# A minibinder against the Paracoccus UPF0310 protein IQ24_01459

Target sequence: MPDSVEPRHWIGTVSREHVMRGVAGGFAMLNHGKEAPLRRVLPGHWLIFYSPKVSFPDGAPLKAFTAIGRIREGQPYQAEMAPGMTGWRRDVDWGKATETPIARLADRLEFTRGNWGMLARRGLFEISAADFQTIHAAMLKE

Starting binder, 72 residues: GPMTEFEQAVEAFRRLKRSGNPSPRELRRLMRRIRRYMRDRADDDDGDDDEFLHLAPVLNKLNRMLQEALRQ

Structure prediction before any mutation:
């Protein structure tokens, strides 16, 4: 199937504090700042961040969808995060979003009915268009 | 439970800050330890960015402390 017909939809996992750094900078990082996952999330795909905690490592539990955006045109690129430390980024068009506790939606999400705790630990996993629409609609509301 | 390698690195950073006058050698050693930890974590296919994004500011602070110590 051509990618231009049906975009794919992804959930990434990271604390809210770290989500907001990427939102402010217009980018995303995934899986310890790796390149490979950024080659799976392609321009036009949707990326939602789920945040288990407010901040890392000692932040309070949050368990909410904290950002939603579309992957921009361009390629993954390296950024120096600190001396001797690089990470890979990809630019994202982050939209307006209302932070949405997953508990409000759990009855309506396909991926929460399986072993989704393991999915969250992956740092990045794909979801159905139906689950995306459920989350997207909620994040557009107050 | 026992401290993870991540927790040990963060505690070592706090101890160097509390010491007030860490040597360039001590600072370089901790910076190398943190970089190695992060490279080892990059071999893991799973996981989020939380540790990576926490340790970047720590490395930046250590570098600033190193530059100050070298001016002494």

The binder's third helix lies across the site. Its acidic beginning meets target Ser15, His18 and Asn31, and its later turns cover target Met81, Ala82 and Met85. Helix 2 also reaches target Met85, the loop between these helices passes target His32 and Lys34, and helix 1 touches target Phe56.

All structures and binding outcomes here are computer predictions, not measurements. The incumbent is the best design so far, from which each variant is made. Residues belong to the binder unless marked as the target's.

## The central loop and its flanking helices

With asparagine in place of Arg41 and isoleucine in place of Leu55, predicted binding is far worse than the incumbent's. The variant cannot be placed reliably on the target. Arg41, in helix 2, normally rests against target His32, while Leu55 has no lasting contact. Lost reach or disturbed folding could be responsible.

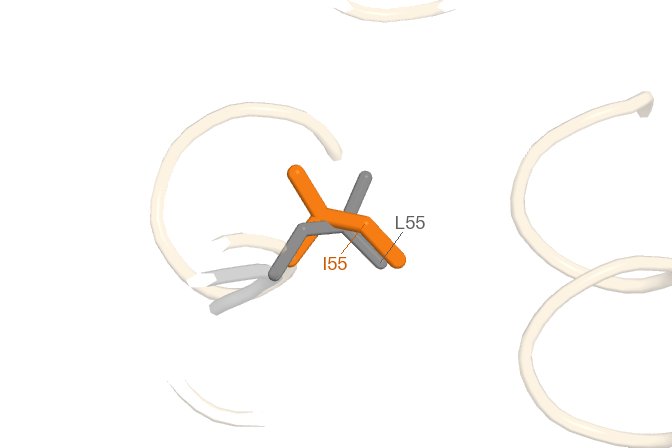
Isoleucine in place of Leu55, overlaid on the earlier pose, with the old side chain gray and the new orange; target residues, blue in close-ups, are too distant to appear. Here and below, any dashes link polar atoms that lie close in one sampled model; the text counts only contacts that most of the models share.

The variant with serine in place of both Asp48 and Asp50 looks like a much worse binder as modelled, again with an uncertain pose. In the incumbent, Asp48 touches target Thr13, and Asp50 hydrogen-bonds to target Ser15 and His18. Serine, short and uncharged, probably cannot fill the carboxylate's role.

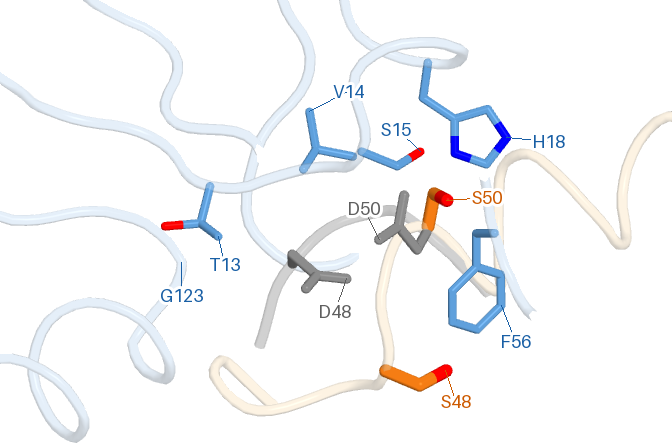
Serines in place of Asp48 and Asp50, overlaid on the earlier pose near target Thr13, Ser15, His18 and Phe56.

A variant with alanine in place of Phe6, methionine in place of Arg35, glutamate in place of Asp48 and serine in place of Asn60 is expected to bind far more weakly. No dependable pose emerges. It gives up a ring that touches target Phe56 and the side chains that hydrogen-bond to the backbone of target Pro83 and Met81.

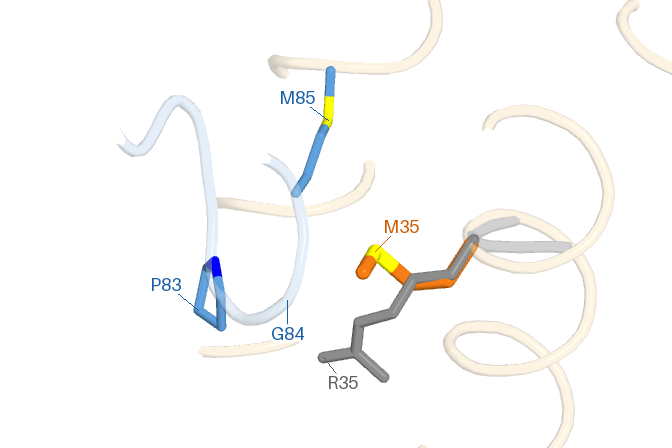
Methionine in place of Arg35, overlaid on the earlier pose beside target Pro83, Gly84 and Met85.

## Helix 2 and the middle of helix 3

Placing glutamine at Arg35, tyrosine at both Phe52 and His54, and aspartate at Pro57 raises predicted affinity over the incumbent's. Gln35 keeps the bond to target Pro83. Tyr52 adds a hydrogen bond to the backbone of target Thr86, and Tyr54 spans target Phe56 and Pro57. Asp57 forms a salt bridge with target Arg21, which proline only grazed, and may also relieve helix strain. Credit cannot be divided, and all four replacements carry forward.

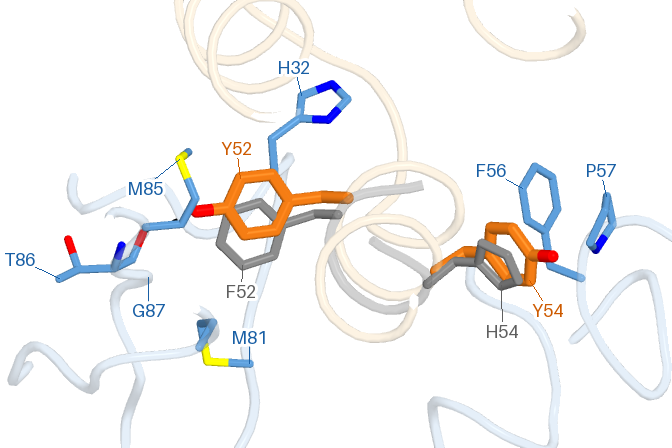
Tyrosines in place of Phe52 and His54, with target His32, Phe56, Pro57, Met85 and Thr86.

With methionine in place of Gln35, serine in place of Ala42, glycine in place of Asp45 and leucine in place of Asp57, modelled binding is worse than the incumbent's. Met35 and Leu57 still touch the target but lose, respectively, the hydrogen bond to target Pro83 and the salt bridge to target Arg21. Nonpolar contact seems a poor substitute here.

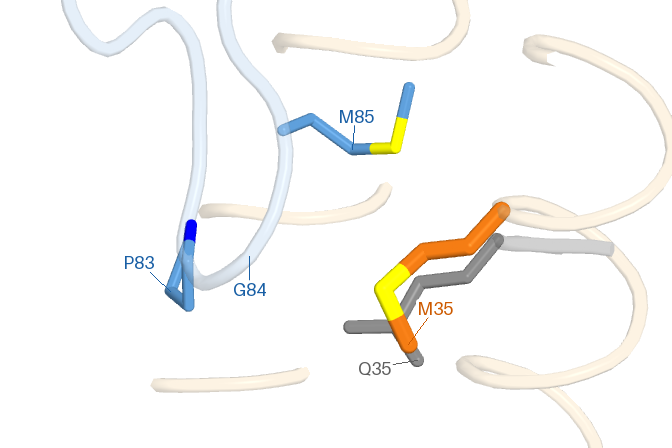
Methionine in place of Gln35, beside target Pro83, Gly84 and Met85.

The variant with arginine in place of Gln35, phenylalanine in place of Tyr52, histidine in place of Tyr54 and leucine in place of Ala56 looks neither better nor worse in predicted binding. Three positions revert while Asp57 stays, hinting that the aspartate matters to the earlier gain. However, Leu56 adds contact with target Ala82 and Met85 and could mask a loss. The incumbent stands.

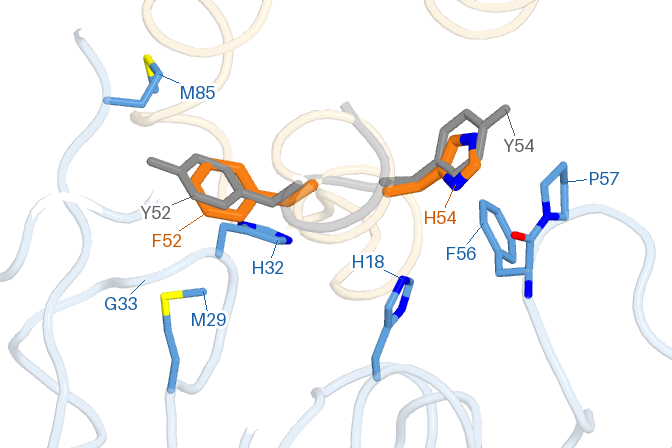
Phenylalanine in place of Tyr52 and histidine in place of Tyr54, near target Met29, His32, Phe56 and Pro57.

## The loop and both ends of helix 3

A variant with leucine in place of Gly47, isoleucine in place of Asn60 and glutamine in place of Asn63 is predicted to bind more strongly than the incumbent. Leu47 trades glycine's backbone bonds for side-chain contact with target His32. Ile60 stays against target Ala82 without asparagine's bond to target Met81, and Gln63 remains beside target Pro83. Added nonpolar burial may explain the gain. All three are kept.

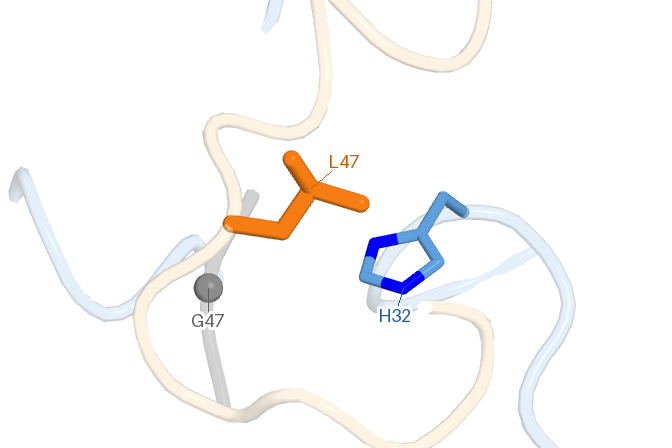
Leucine in place of Gly47 beside target His32, with the old binder overlaid on the new pose.

Asparagine in place of Asp50, aspartate in place of Glu51 and methionine in place of Tyr52 together lower predicted affinity. Asn50 loses the hydrogen bonds to target Ser15 and His18, suggesting that they need a carboxylate. The shorter Asp51 leaves target Phe56, and Met52 lacks the ring's contact with target Met81.

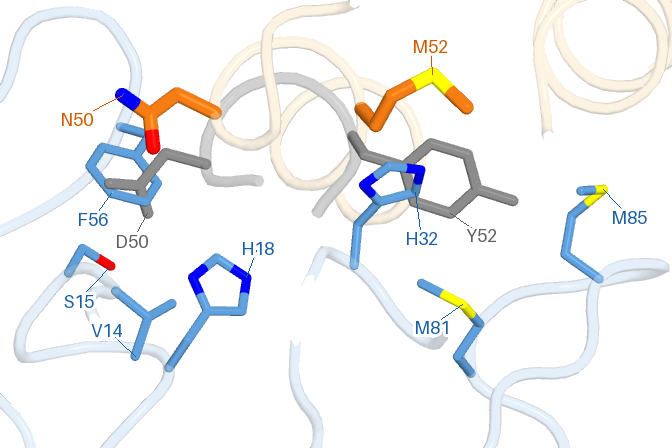
Asparagine in place of Asp50 and methionine in place of Tyr52, with target Ser15, His18, His32 and Met81.

With methionine in place of Leu47, valine in place of Leu53 and lysine in place of Ile60, computed binding is worse than the incumbent's. Met47 and Val53 retain their respective partners, target His32 and His18. Lys60 brings a probably repulsive charge near target Arg21, and Asp57 loses a hydrogen bond to target His18.

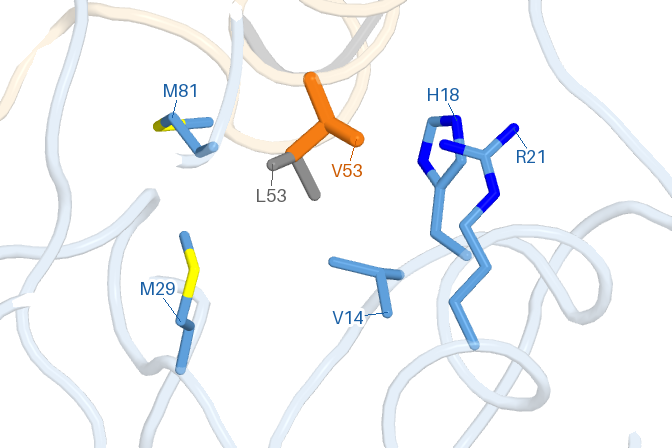
Valine in place of Leu53, near target Val14, His18 and Arg21.

The variant with isoleucine in place of both Ala42 and Asp48 looks, as modelled, like a better binder than the incumbent. Ile42 keeps a backbone bond to target His32 and now leans on target Lys34, whose salt bridge passes from Asp45 to Asp43. Ile48 only brushes the target, but removes an unpaired charge from a crowded acidic loop, which may help. Both carry forward.

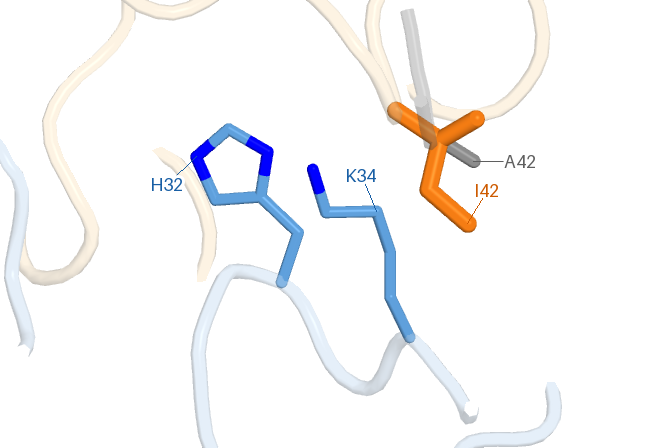
Isoleucine in place of Ala42, beside target His32 and Lys34.

## Contacts around the target's methionines

A variant with arginine in place of Ala12 and leucine in place of Met38 is expected to bind much more weakly. Position 12, in helix 1, stays off the target. Leu38 still meets target Met85, but Gln35 and Arg39 lose it. The branched side chain may shift helix 2, although the contacts hardly explain so large a drop.

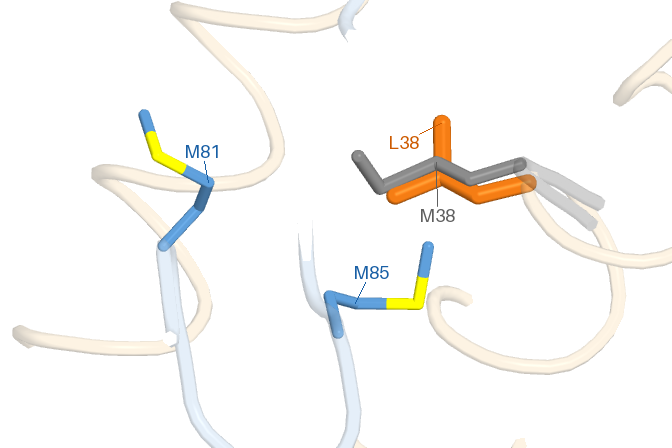
Leucine in place of Met38, near target Met81 and Met85.

Methionine in place of Leu47, leucine in place of Tyr52, lysine in place of Leu53 and aspartate in place of Leu59 sharply lower predicted affinity. The pose becomes unreliable. Burying charges where leucines touched target His18 and Ala82 is likely costly, and the ring between target His32 and Met81 is gone too.

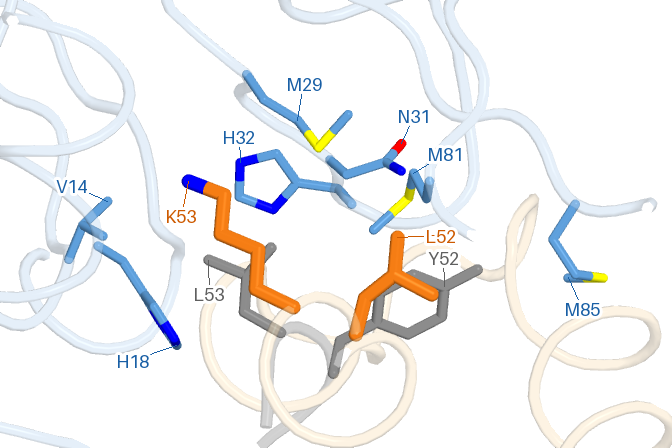
Lysine in place of Leu53 and leucine in place of Tyr52, near target His18, His32 and Met81.

With asparagine in place of both Asp43 and Asp44, leucine in place of Glu51 and phenylalanine in place of Ile60, predicted binding is far worse than the incumbent's. Leu51 still touches target Phe56, and Phe60 spreads across target Met81 to Pro83. But neutral Asn43 loses the salt bridge to target Lys34, and helix 1 loses contacts, including the bridge from Arg14 to target Asp58. Broader local coverage apparently cannot compensate.

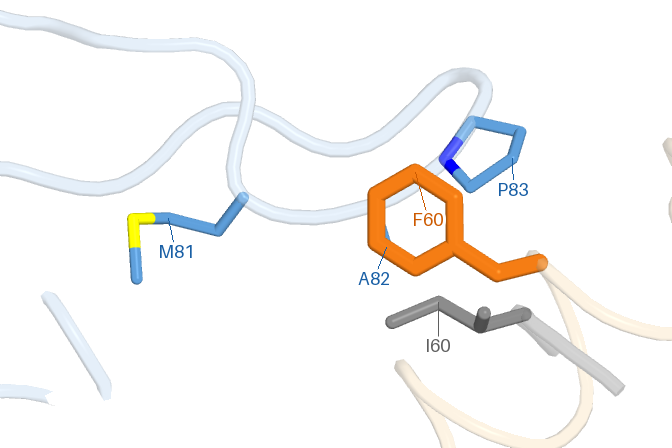
Phenylalanine in place of Ile60, against target Met81, Ala82 and Pro83.

The variant with serine in place of Met38, leucine in place of Ile42, glycine in place of Asp44 and valine in place of Ala56 looks like a far worse binder in the prediction. Val56 gains contact with the target's methionines, and Gly44 bonds through its backbone to target Lys34. However, Leu42 loses the bond to target His32, and although Ser38 still touches target Met85, Gln35 and Arg39 again do not. Helix 2 may be poorly seated.

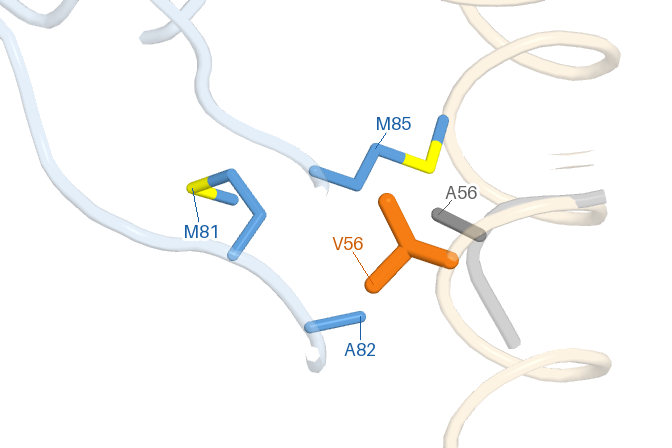
Valine in place of Ala56, against target Met81, Ala82 and Met85.

## Acidic and aromatic side chains

A variant with leucine in place of Met38, glutamate in place of Asp46 and aspartate in place of Glu51 is predicted to bind more weakly than the incumbent. The longer Glu46 gains a salt bridge with target Arg122, and Leu38 stays on target Met85. Yet Asp51 and Phe6 both leave target Phe56, and Arg14 parts from target Asp58, perhaps outweighing the gain.

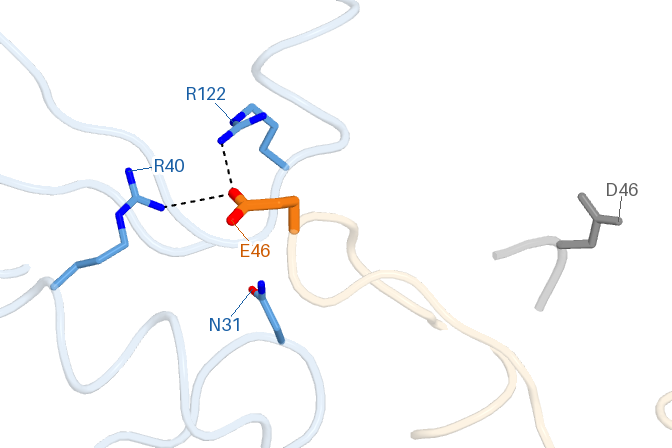
Glutamate in place of Asp46 near target Asn31, Arg40 and Arg122, with the old binder overlaid on the new pose.

Aspartate in place of Ile48, phenylalanine in place of Tyr52, glutamate in place of Asp57 and asparagine in place of Ile60 greatly lower predicted affinity. Phe52 keeps the ring's contacts, and Asn60 regains its bond to target Met81. Glu57 still pairs with target Arg21 but approaches the like charge of target Glu17. That repulsion and the unpaired Asp48 may both contribute.

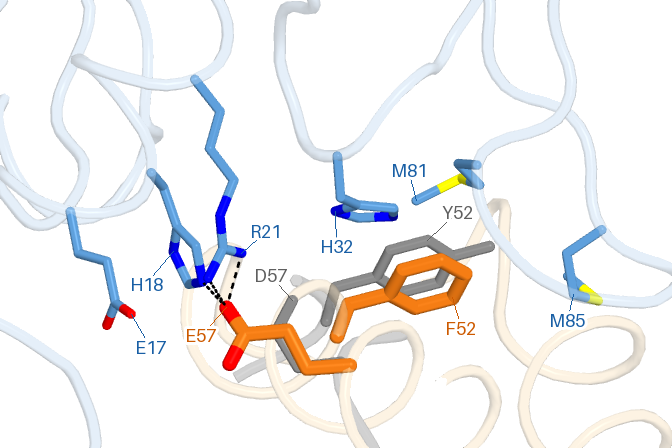
Phenylalanine in place of Tyr52 and glutamate in place of Asp57, with target Glu17, His18, Arg21, His32 and Met81.

With asparagine in place of Asp49, tyrosine in place of Asp50, lysine in place of Tyr52 and glutamine in place of Asp57, modelled binding is far worse than the incumbent's. No trustworthy pose results. Helix 3 loses the carboxylates that engage target Ser15, His18, Arg21, Asn31 and His32, and tyrosine may be too bulky for position 50.

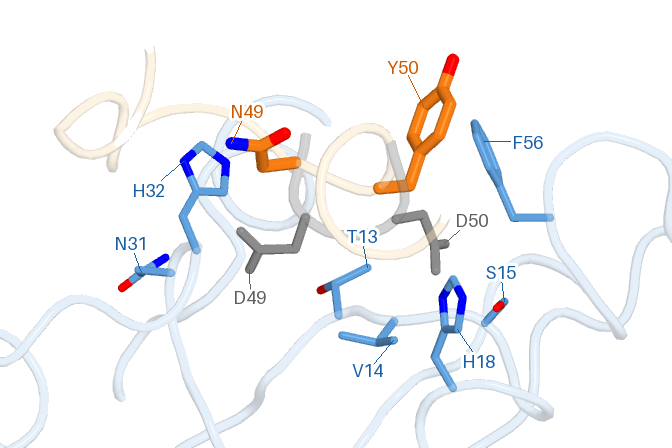
Tyrosine in place of Asp50 and asparagine in place of Asp49, overlaid on the earlier pose near target Ser15, His18, Asn31 and His32.

The variant with only leucine in place of Met38 and aspartate in place of Glu51 looks like a worse binder as modelled. The same contacts with target Phe56 and Asp58 vanish as when Glu46 accompanied this pair. The pair therefore suffices for the predicted decline, which the Glu46 salt bridge does not visibly offset.

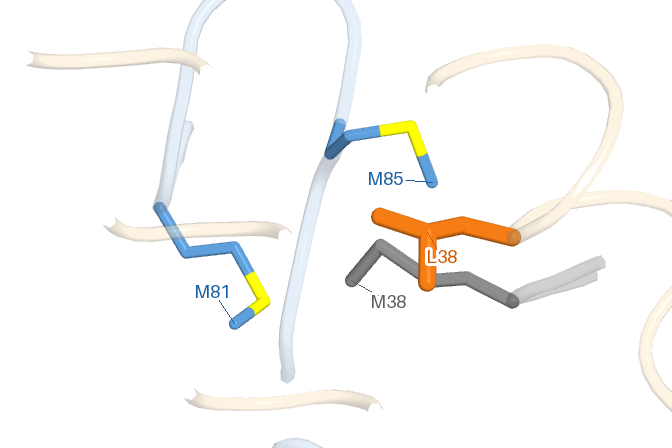
Leucine in place of Met38, beside target Met81 and Met85.

A variant with leucine in place of Phe6 and valine in place of Tyr52 is expected to bind far more weakly than the incumbent. Leu6 no longer reaches target Phe56, Val52 keeps target His32 but loses target Met81, and Leu47 comes away from target His32. Smaller aliphatic side chains seem unable to fill the space the rings occupied.

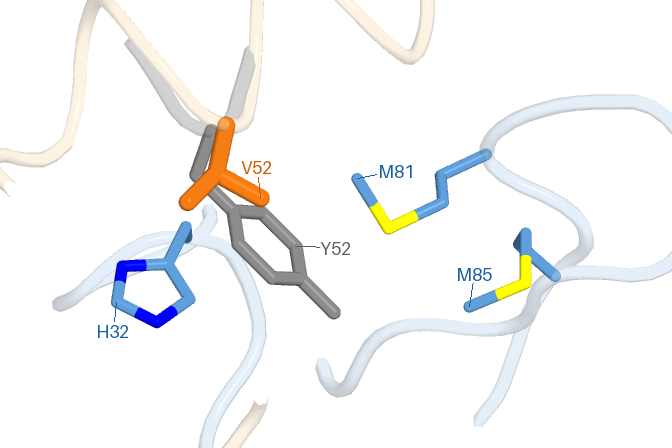
Valine in place of Tyr52, near target His32, Met81 and Met85.

## The interface as a whole

The best design is the variant that introduced Ile42 and Ile48. It also carries Gln35, Leu47, Tyr52, Tyr54, Asp57, Ile60 and Gln63, and is predicted to bind far better than the start, with a well-defined interface.

Final sequence: GPMTEFEQAVEAFRRLKRSGNPSPRELRRLMRRIQRYMRDRIDDDDLIDDEYLYLADVLIKLQRMLQEALRQ

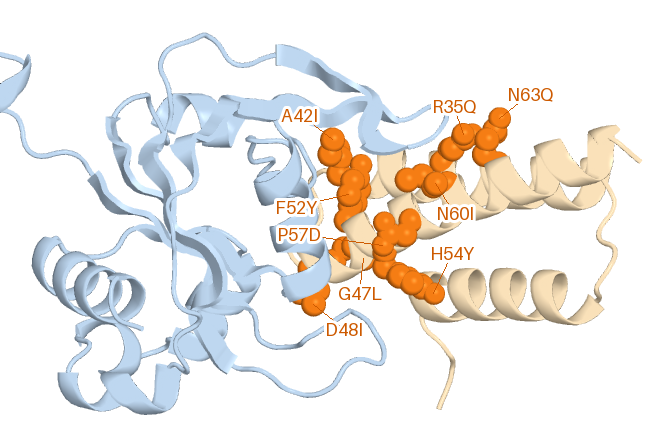
The final complex, with the target pale blue, the binder pale orange and side chains that differ from the start as orange spheres.

Because replacements come in groups, single-position preferences remain inferences. The predictions favor short carboxylates on helix 3: Asp49 at target Asn31 and His32, Asp50 at target Ser15 and His18, and Asp57 at target His18 and Arg21. Asp43 and Arg14 add outer salt bridges to target Lys34 and Asp58.

Around these, the predictions favor an aromatic ring at position 52, between target His32 and Met81, and Phe6, Glu51 and Tyr54 against target Phe56. Met38 suits target Met85, with a hydrogen-bond donor at position 35 for the backbone of target Pro83. Aliphatic side chains suit loop positions 42, 47 and 48, position 53 at target His18, and positions 59 and 60 at target Ala82.

The predictions argue against neutralizing the anchoring aspartates, shortening Met38 or Glu51, giving up the rings at 6 and 52, and charging the nonpolar face of helix 3. They also disfavor like charges near target Arg21 or Glu17.